A surface that mixes exposed backbone and charged groups with aromatic and aliphatic side chains asks two things of a binder: it must replace the hydrogen bonds that water supplies to the polar groups, and it must fit the nonpolar ones closely. Such a site, formed mostly by loops and strands of cyclin-dependent kinases regulatory subunit 1 from Oryza, was the target of the antibody Fv examined here. All structures and binding outcomes were computational estimates, and none was measured.

Target sequence: MGQIQYSEKYFDDTYEYRHVVLPPEVAKLLPKNRLLSENEWRAIGVQQSRGWVHYAIHRPEPHIMLFRRPLNFQQQQEAAAAAAAQMLPK

Starting Fv: VH: EVQLVESGGGLVQPGGSLRLSCAASGYSIILFLIHWVRQAPGKGLEWVGMIVPLLGTTRFNPNFKDRFTISADTSKNTAYLQMNSLRAEDTAVYYCATLAYDDDHKDYWGQGTLVTVSS VL: DIQMTQSPSSLSASVGDRVTITCKSSQSLYSSSSGKNLLAWYQQKPGKAPKLLIYWASNLESGVPSRFSGSGSGTDFTLTISSLQPEDFATYYCQQYKRLPWTFGQGTKVEIK

The two are predicted to dock like this:
Amino acid sequence: MGQIQYSEKYFDDTYEYRHVVLPPEVAKLLPKNRLLSENEWRAIGVQQSRGWVHYAIHRPEPHIMLFRRPLNFQQQQEAAAAAAAQMLPK
Amino acid sequence: EVQLVESGGGLVQPGGSLRLSCAASGYSIILFLIHWVRQAPGKGLEWVGMIVPLLGTTRFNPNFKDRFTISADTSKNTAYLQMNSLRAEDTAVYYCATLAYDDDHKDYWGQGTLVTVSS
Amino acid sequence: DIQMTQSPSSLSASVGDRVTITCKSSQSLYSSSSGKNLLAWYQQKPGKAPKLLIYWASNLESGVPSRFSGSGSGTDFTLTISSLQPEDFATYYCQQYKRLPWTFGQGTKVEIK
């Protein structure tokens, strides 16, 4: 049984990216022409930190999943936590 | 063991062209970013550009825009640096490298290939 | 582009000396997505490819001797060799990898006194 392989990260001015190569046994579980939610790609065994979005299908080799996440994801999470704390009763 | 081997360097006249190869072994290049870095004799390191071999996406140092292109042939596990309109200042040792800064990364560099641009 | 400035350009030192090399970036290298400063230090000996010493400003690469250390944050970074060894006479480069194009400092040559 092959292993799921994870690429190095790469980025542009807005996002960081990575792609994940599924072995044949896992790739057979992919629905055709559909992006997976976080729960769905975790269910097939992909393991990575929060915030990654399956944003595109790699048409030449559909067993390769393309992921991205905002470059300021941690900052966005910290801002959301701060906003939630301001809404809590004292 | 991951290895990167550059080839294709040599002597070329100004205005000429040369294609460098970066052959990878031990892992598939679709899992890497492949960078090209050069070093003129007695000088420091200069980042030339990079490719995401799976996607063919490239990024370049603006100093090289329009003269150099980077490509990959994933079936040969090889990346390429095509250099056109070469000038004397392009004389350098050219390295290919992987620059992985994640928890499981490794630092892989080739030994370099010398390009000499001289009339 | 982020400019990287190293100091000094060269230095002479004896075996056993403590050596410090500084690197200053024109912009902050802190990444909110990773929580790290995206700065690396490389060692290069004549005729050889560069070798990674430090990543994330302060993390020691596997196989690198513990006499090497990195410190700093934001725009100001330091590479320290606590007790210089004969094999440490080389040129050292800092490199930022926060924004393209990647840029290196001009290098610091460490020579035997």
């Amino acid at each position: 049984m092959g292993q799921i392989q994870y690429s190095e990260k790469y980025f542009d001015d807005t996002y960081e990216y990575r792609h994940v190569v599924l072995p044949p046994e896992v790739a057979k579980l992919l629905p055709k022409n559909r992006l997976l939610s976080e729960n769905e790609w975790r269910a097939i065994g992909v393991q990575q930190s929060r915030g990654w979005v399956h944003y595109a299908i790699h048409r030449p080799e559909p067993h390769i999943m393309l992921f991205r996440r905002p470059l300021n994801f941690q900052q966005q999470q910290e801002a959301a936590a701060a906003a939630a704390a301001q809404m809590l009763p004292k | 063991e991951v290895q990167l081997v550059e080839s294709g360097g040599g002597l070329v006249q100004p205005g000429g062209s040369l294609r460098l190869s970066c052959a990878a072994s031990g892992y598939s290049i679709i899992l890497f970013l492949i960078h090209w870095v050069r070093q003129a004799p007695g000088k420091g390191l200069e980042w030339v550009g990079m490719i995401v071999p799976l996607l063919g996406t490239t990024r370049f140092n603006p100093n090289f825009k329009d003269r150099f292109t980077i490509s990959a042939d994933t079936s040969k596990n090889t990346a390429y640096l095509q250099m056109n309109s070469l000038r004397a200042e392009d004389t350098a040792v050219y390295y290919c490298a992987t620059l992985a800064y994640d928890d499981d990364h490794k630092d892989y560099w080739g030994q370099g290939t010398l390009v000499t641009v001289s009339s | 582009d982020i400019q990287m400035t190293q100091s000094p350009s060269s230095l002479s030192a004896s075996v056993g000396d403590r050596v410090t090399i500084t690197c200053k970036s024109s912009q902050s290298l802190y990444s909110s997505s990773s929580g790290k400063n995206l700065l690396a230090w490389y060692q290069q000996k004549p005729g050889k490819a560069p070798k990674l010493l430090i990543y994330w400003a302060s993390n020691l690469e596997s196989g690198v001797p513990s006499r090497f250390s990195g410190s700093g944050s934001g725009t100001d970074f330091t590479l320290t060799i606590s007790s210089l060894q004969p094999e440490d006479f080389a040129t050292y480069y800092c490199q930022q990898y926060k924004r393209l194009p990647w840029t290196f400092g001009q290098g610091t040559k460490v020579e035997i006194k």

Binder residues are marked HC (heavy chain) or LC (light chain) and numbered sequentially along each chain; unmarked residues belong to the target. Each candidate added two mutations to the parent, the best design up to that point.

The first candidate combined HC Ile30→Asp and HC Leu54→Phe. The isoleucine's backbone had hydrogen-bonded to His19, while the leucine lay against His19, His58 and Ile64. With these mutations installed, the Fv was predicted to be a far inferior binder. No reliable complex emerged, so crowding by the ring and a cost from the new charge could not be distinguished.

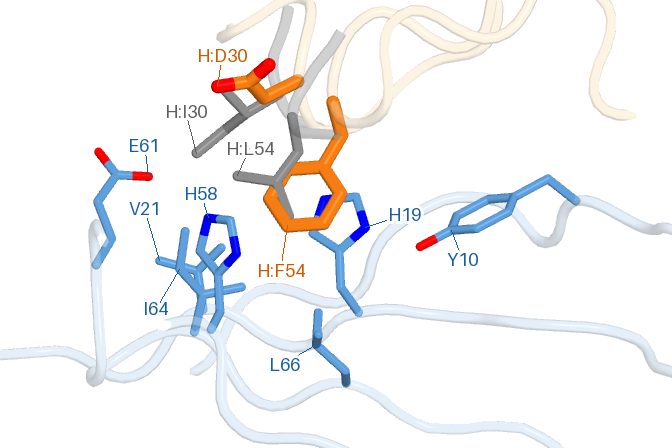
HC Leu54→Phe and HC Ile30→Asp are shown near His19, His58 and Ile64, with old side chains gray, new ones orange and target residues blue. Here and below, any dashes link polar atoms that lie close in one sampled model; a bond that most other predictions lack is treated as absent in the text.

HC Leu31→Ile came next, with LC Ser33→Pro. The leucine had touched Gln5 and Ser7 and shared a backbone hydrogen bond with Glu8; the serine had touched Leu71 and bonded to its backbone. In this variant the modelled interaction was roughly preserved, and the parent was kept. Isoleucine retained the Ser7 and Glu8 contacts, and proline met Leu71 without the bond. Elsewhere, HC His105 gained a hydrogen bond to the Tyr6 backbone and HC Leu55 left Leu66, so gains and losses may have cancelled.

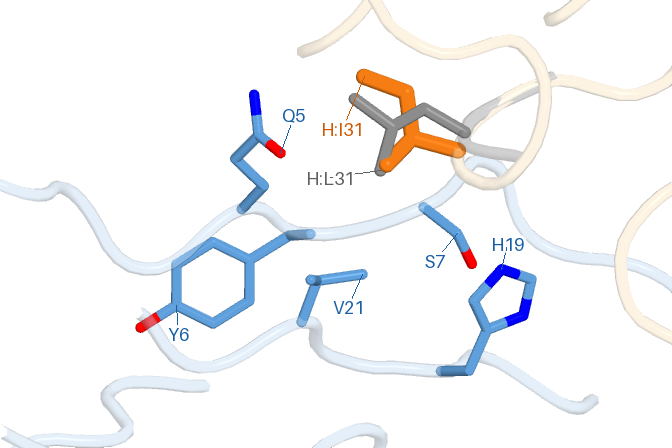
HC Leu31→Ile is shown with Gln5, Tyr6 and Ser7.

The same leucine was replaced in HC Leu31→Asp, alongside LC Ser32→Glu, where the serine had grazed Gln75. Predicted binding showed a large loss relative to the parent. The Fv could not be placed confidently, perhaps because added carboxylates suited a site containing Glu8 poorly.

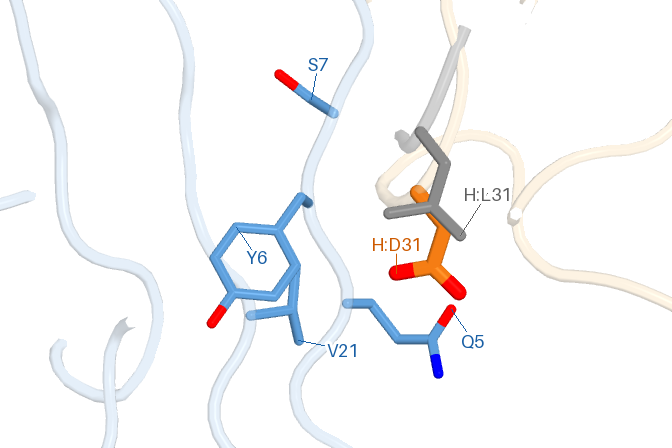
HC Leu31→Asp is shown with Gln5, Ser7 and Val21.

HC Leu33→Val was paired with LC Leu100→Asn. The former leucine had rested on Tyr10 and bonded to Glu8 through its backbone; the latter had no persistent contact. Engagement was predicted to intensify, and this candidate became the parent. Valine kept both contacts, asparagine found no steady partner, and HC His105 gained the Tyr6 backbone bond. A smaller side chain against Tyr10 may have improved the seating, although neither mutation was tested alone.

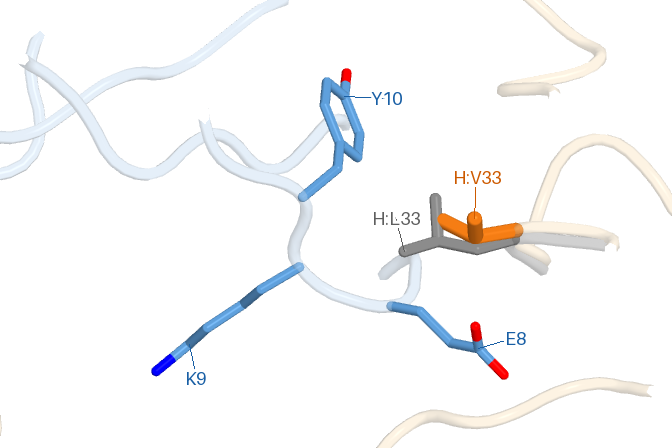
HC Leu33→Val is shown with Glu8, Lys9 and Tyr10.

On this background, HC His105→Tyr and HC Lys106→Leu replaced the histidine, which bonded to Tyr6 and leaned on Glu8, and a lysine that brushed Glu8. With both installed, the computed result was a much poorer binder. Tyrosine nevertheless hydrogen-bonded to the backbone of Tyr6, Ser7 and Glu8, so its contacts did not explain the loss. Removing a positive charge near Glu8 may have contributed.

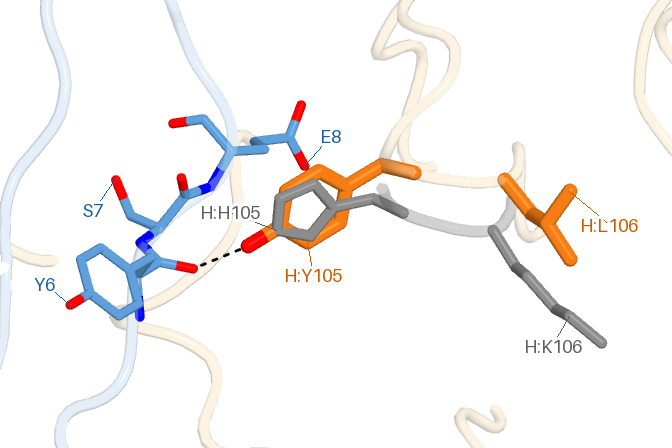
HC His105→Tyr and HC Lys106→Leu are shown with Tyr6, Ser7 and Glu8.

HC His105→Asn altered the same histidine, while LC Ser34→Gly removed a side chain skimming Gln74. The predicted interaction was weakened. Asparagine still touched Glu8 but lacked the Tyr6 bond, plausibly because of its shorter reach, and a new contact between LC Ser33 and Asn72 did not compensate.

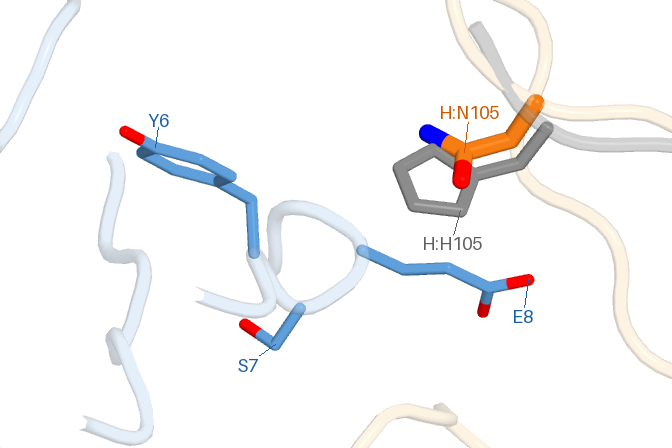
HC His105→Asn is shown with Tyr6, Ser7 and Glu8.

HC Phe32→Trp and LC Ser32→Ala changed a ring lying against Glu8 and the serine at the edge of Gln75. Computed binding fell below that of the parent. Both contacts survived, leaving the decline without an evident structural cause.

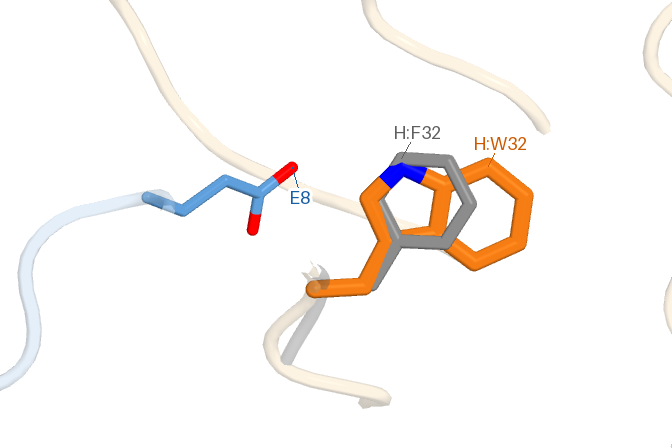
HC Phe32→Trp is shown with Glu8.

HC Val33→Arg replaced the valine contacting Glu8 and Tyr10, and HC Thr98→Tyr a threonine only just reaching Glu8. Engagement was expected to fade sharply. No dependable pose was obtained; both replacements were much larger and may not have fitted beside this target loop.

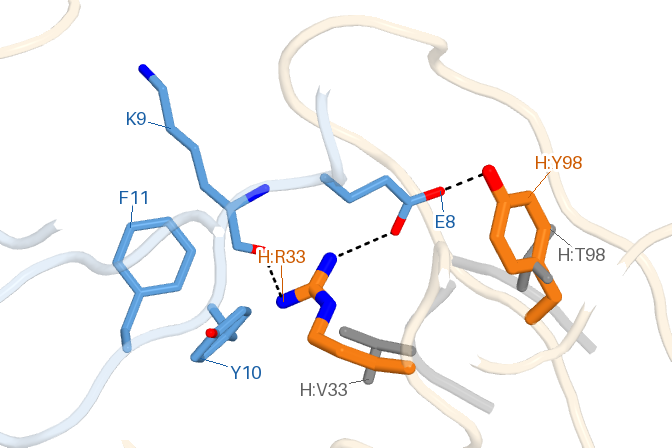
HC Val33→Arg and HC Thr98→Tyr are shown with Glu8, Lys9, Tyr10 and Phe11.

HC Leu31→Asn and HC His105→Tyr changed two residues that together covered Gln5 through Glu8. Carrying both, the Fv was modelled as a greatly inferior binder. Asparagine kept the Glu8 backbone bond and hydrogen-bonded to Gln5 but gave up the leucine's packing, while tyrosine bonded to Tyr6 and touched Ser7 and Glu8. An exposed hydrogen bond competes with water and may have been a poor exchange for nonpolar contact, though the tyrosine could equally have been responsible.

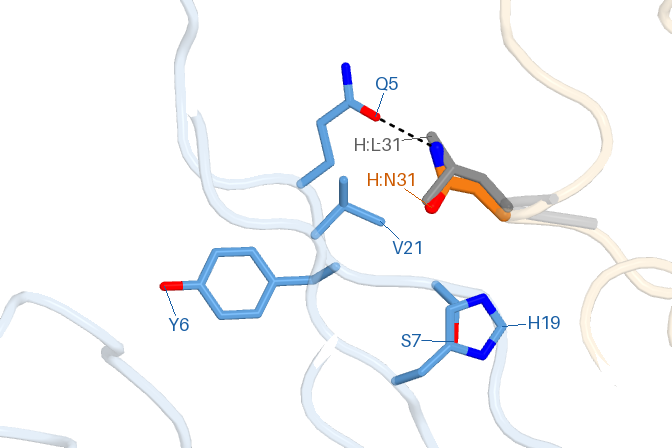
HC Leu31→Asn is shown with Gln5, Tyr6 and Ser7.

HC Tyr27→Trp, at a residue in marginal contact with Gln5, accompanied HC Val52→Thr, at one resting on Tyr10. In this variant the modelled interaction was weaker. Threonine stayed on Tyr10, and tryptophan made no lasting contact. In the third heavy-chain loop, HC Tyr101 reached Phe11, and HC Asp102 and HC Asp104 formed salt bridges with Lys9 and Arg18, respectively. However, HC Ala100 and HC His105 left Glu8, and the Tyr6 bond broke. These losses, or a hydroxyl in a nonpolar contact, may have outweighed the salt bridges.

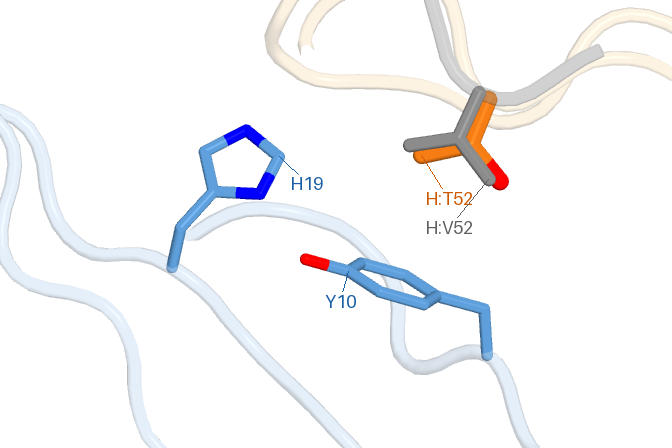
HC Val52→Thr is shown with Tyr10 and His19.

HC His105→Tyr was then combined with HC Lys106→Phe, again replacing the histidine bonded to Tyr6 and the lysine near Glu8. The binding prediction was a large loss against the parent, with no trustworthy pose. Tyrosine at HC position 105 had now fared badly with three different partners, which implicated it without isolating it.

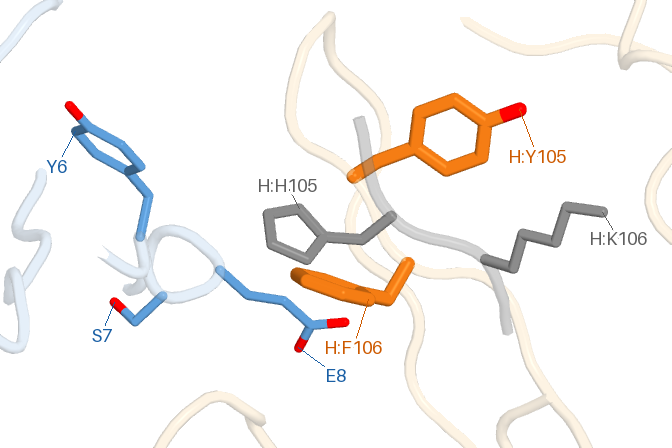
HC His105→Tyr and HC Lys106→Phe are shown with Tyr6, Ser7 and Glu8.

HC Leu55→Lys and HC Ala100→Asn replaced a leucine lying against Tyr10 and Leu66 and an alanine touching Glu8. Computed engagement faded greatly. Lysine kept Tyr10 and hydrogen-bonded to the target's Tyr55 but lost Leu66; asparagine stayed on Glu8, while HC His105 lost its Tyr6 bond. Bringing a charge onto a largely nonpolar patch may have cost more than the new bond returned.

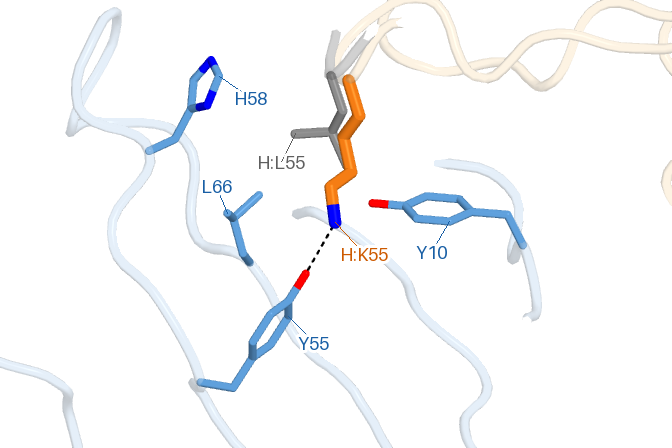
HC Leu55→Lys is shown with the target's Tyr10, Tyr55 and Leu66.

HC Leu55→Phe changed that same neighbour of Tyr10 and Leu66, with HC Thr98→His at the fringe of Glu8. With these in place, a far poorer binder was predicted. The complex could not be modelled reliably, but either ring may have exceeded the available space.

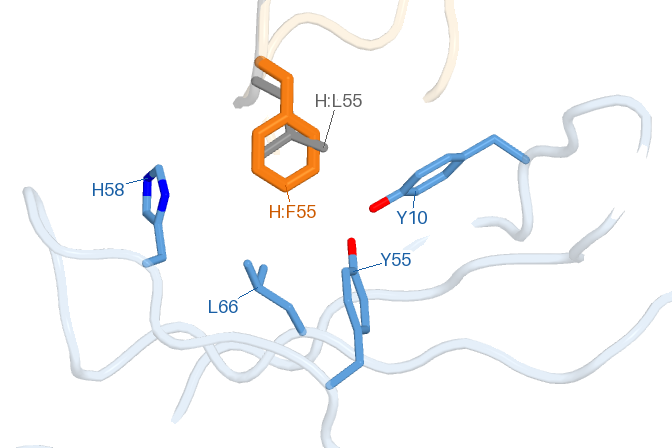
HC Leu55→Phe is shown with the target's Tyr10, Tyr55 and Leu66.

HC Leu31→Ile, at the contact with Gln5, Ser7 and Glu8, was next joined by HC Thr98→Asp, also beside Glu8. The predicted interaction was severely weakened, and no clear pose was found. Because the isoleucine had been tolerated in an earlier background, suspicion fell on the aspartate, which could have repelled Glu8.

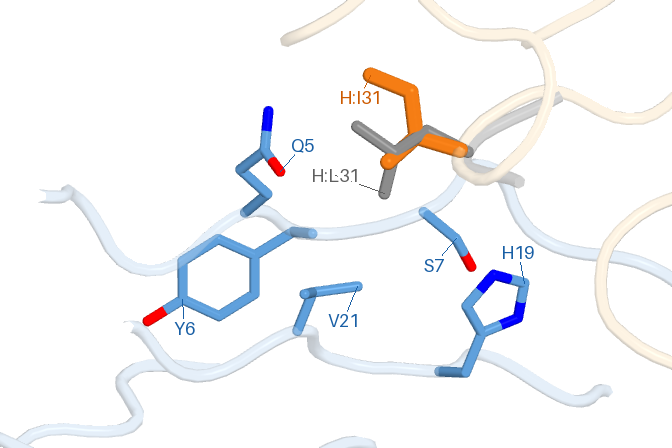
HC Leu31→Ile is shown with Gln5, Ser7 and His19.

HC Leu31→Ala shortened the side chain on Gln5 and Ser7, while HC Ala100→Tyr enlarged one on Glu8. Computed binding dropped far below the parent's. Without a credible structure, lost packing and new crowding both remained possible explanations.

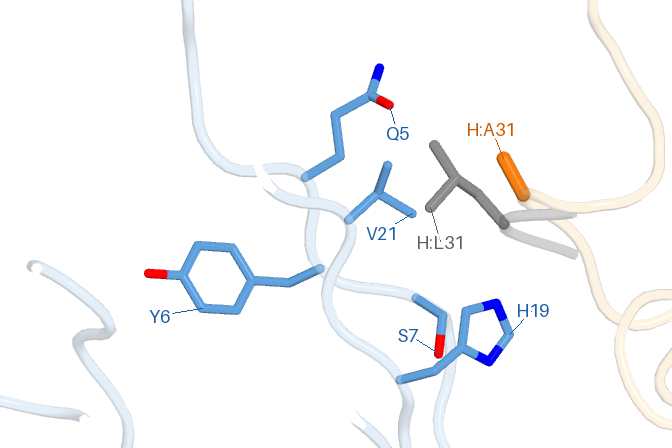
HC Leu31→Ala is shown with Gln5, Tyr6 and Ser7.

HC Leu99→Lys and LC Pro101→Ile altered two residues with no stable target contact. Engagement was predicted to intensify greatly, and the candidate became the parent. Lysine only brushed Glu8 and isoleucine made no steady contact, but HC Tyr101 and LC Arg99 both settled on Phe11. LC Ser32 took over the Leu71 backbone bond as LC Ser33 withdrew, and HC Ala100 left Glu8. The benefit was probably largely indirect: removing proline may have let the light-chain loop reshape, and lysine may have complemented the charge of Glu8.

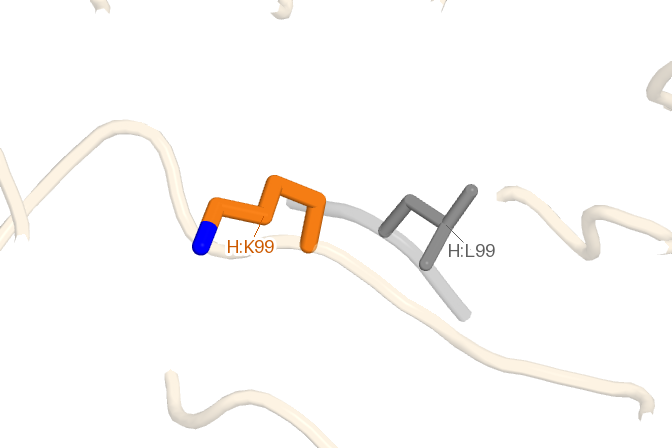
HC Leu99→Lys is shown, with no target residue near enough to be drawn.

HC Tyr101→Gly was combined with LC Asn100→Leu. The tyrosine lay on Phe11, and in this parent the asparagine hydrogen-bonded to the backbone of Lys9 and Phe11 while touching Tyr10 and Phe11. With both mutations installed, the Fv was predicted to be far inferior. No secure pose remained, consistent with the removal of both an aromatic contact and a hydrogen-bonding amide around Phe11.

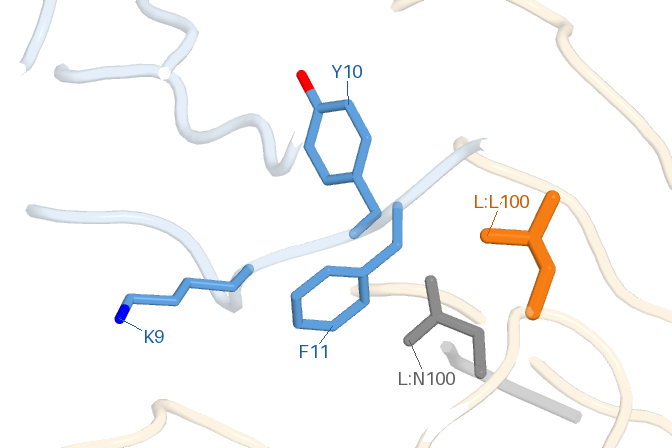
LC Asn100→Leu is shown with Lys9, Tyr10 and Phe11.

The best design overall therefore carried HC Leu33→Val, HC Leu99→Lys, LC Leu100→Asn and LC Pro101→Ile. It was predicted to bind far better than the starting Fv, through a confidently modelled interface.

Final Fv: VH: EVQLVESGGGLVQPGGSLRLSCAASGYSIILFVIHWVRQAPGKGLEWVGMIVPLLGTTRFNPNFKDRFTISADTSKNTAYLQMNSLRAEDTAVYYCATKAYDDDHKDYWGQGTLVTVSS VL: DIQMTQSPSSLSASVGDRVTITCKSSQSLYSSSSGKNLLAWYQQKPGKAPKLLIYWASNLESGVPSRFSGSGSGTDFTLTISSLQPEDFATYYCQQYKRNIWTFGQGTKVEIK

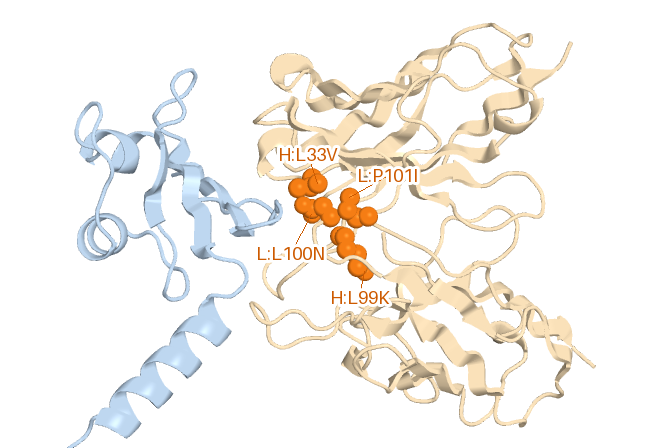
The final complex is shown with the target pale blue, the binder pale orange and the mutated side chains as orange spheres.

Taken together, the predictions favored a binder that satisfied the exposed backbone from Tyr6 to Phe11. HC Leu31 and HC Val33 held Glu8 through their main chains, while histidine at HC 105 and asparagine at LC 100 bonded to the backbone on either side. Compact aliphatic residues at HC 33, 52 and 55 covered Tyr10, leucine at HC 54 met His19, His58 and Ile64, and leucine or isoleucine suited HC 31. Phe11 was served by the broad side chains of HC Tyr101 and LC Arg99, an arrangement that accompanied lysine at HC 99 and isoleucine at LC 101. Hydrogen bonds from HC Ile30 to His19 and LC Ser32 to Leu71, with a salt bridge from HC Asp102 to Arg18, completed the interface.

With the caution that mutations always came in pairs, the predictions disfavored acidic residues near Glu8, added bulk at HC 32, 33, 54, 55, 98, 100 and 105, and polar replacements at the aliphatic contacts. Additional hydrogen bonds or salt bridges were no assurance of better predicted binding.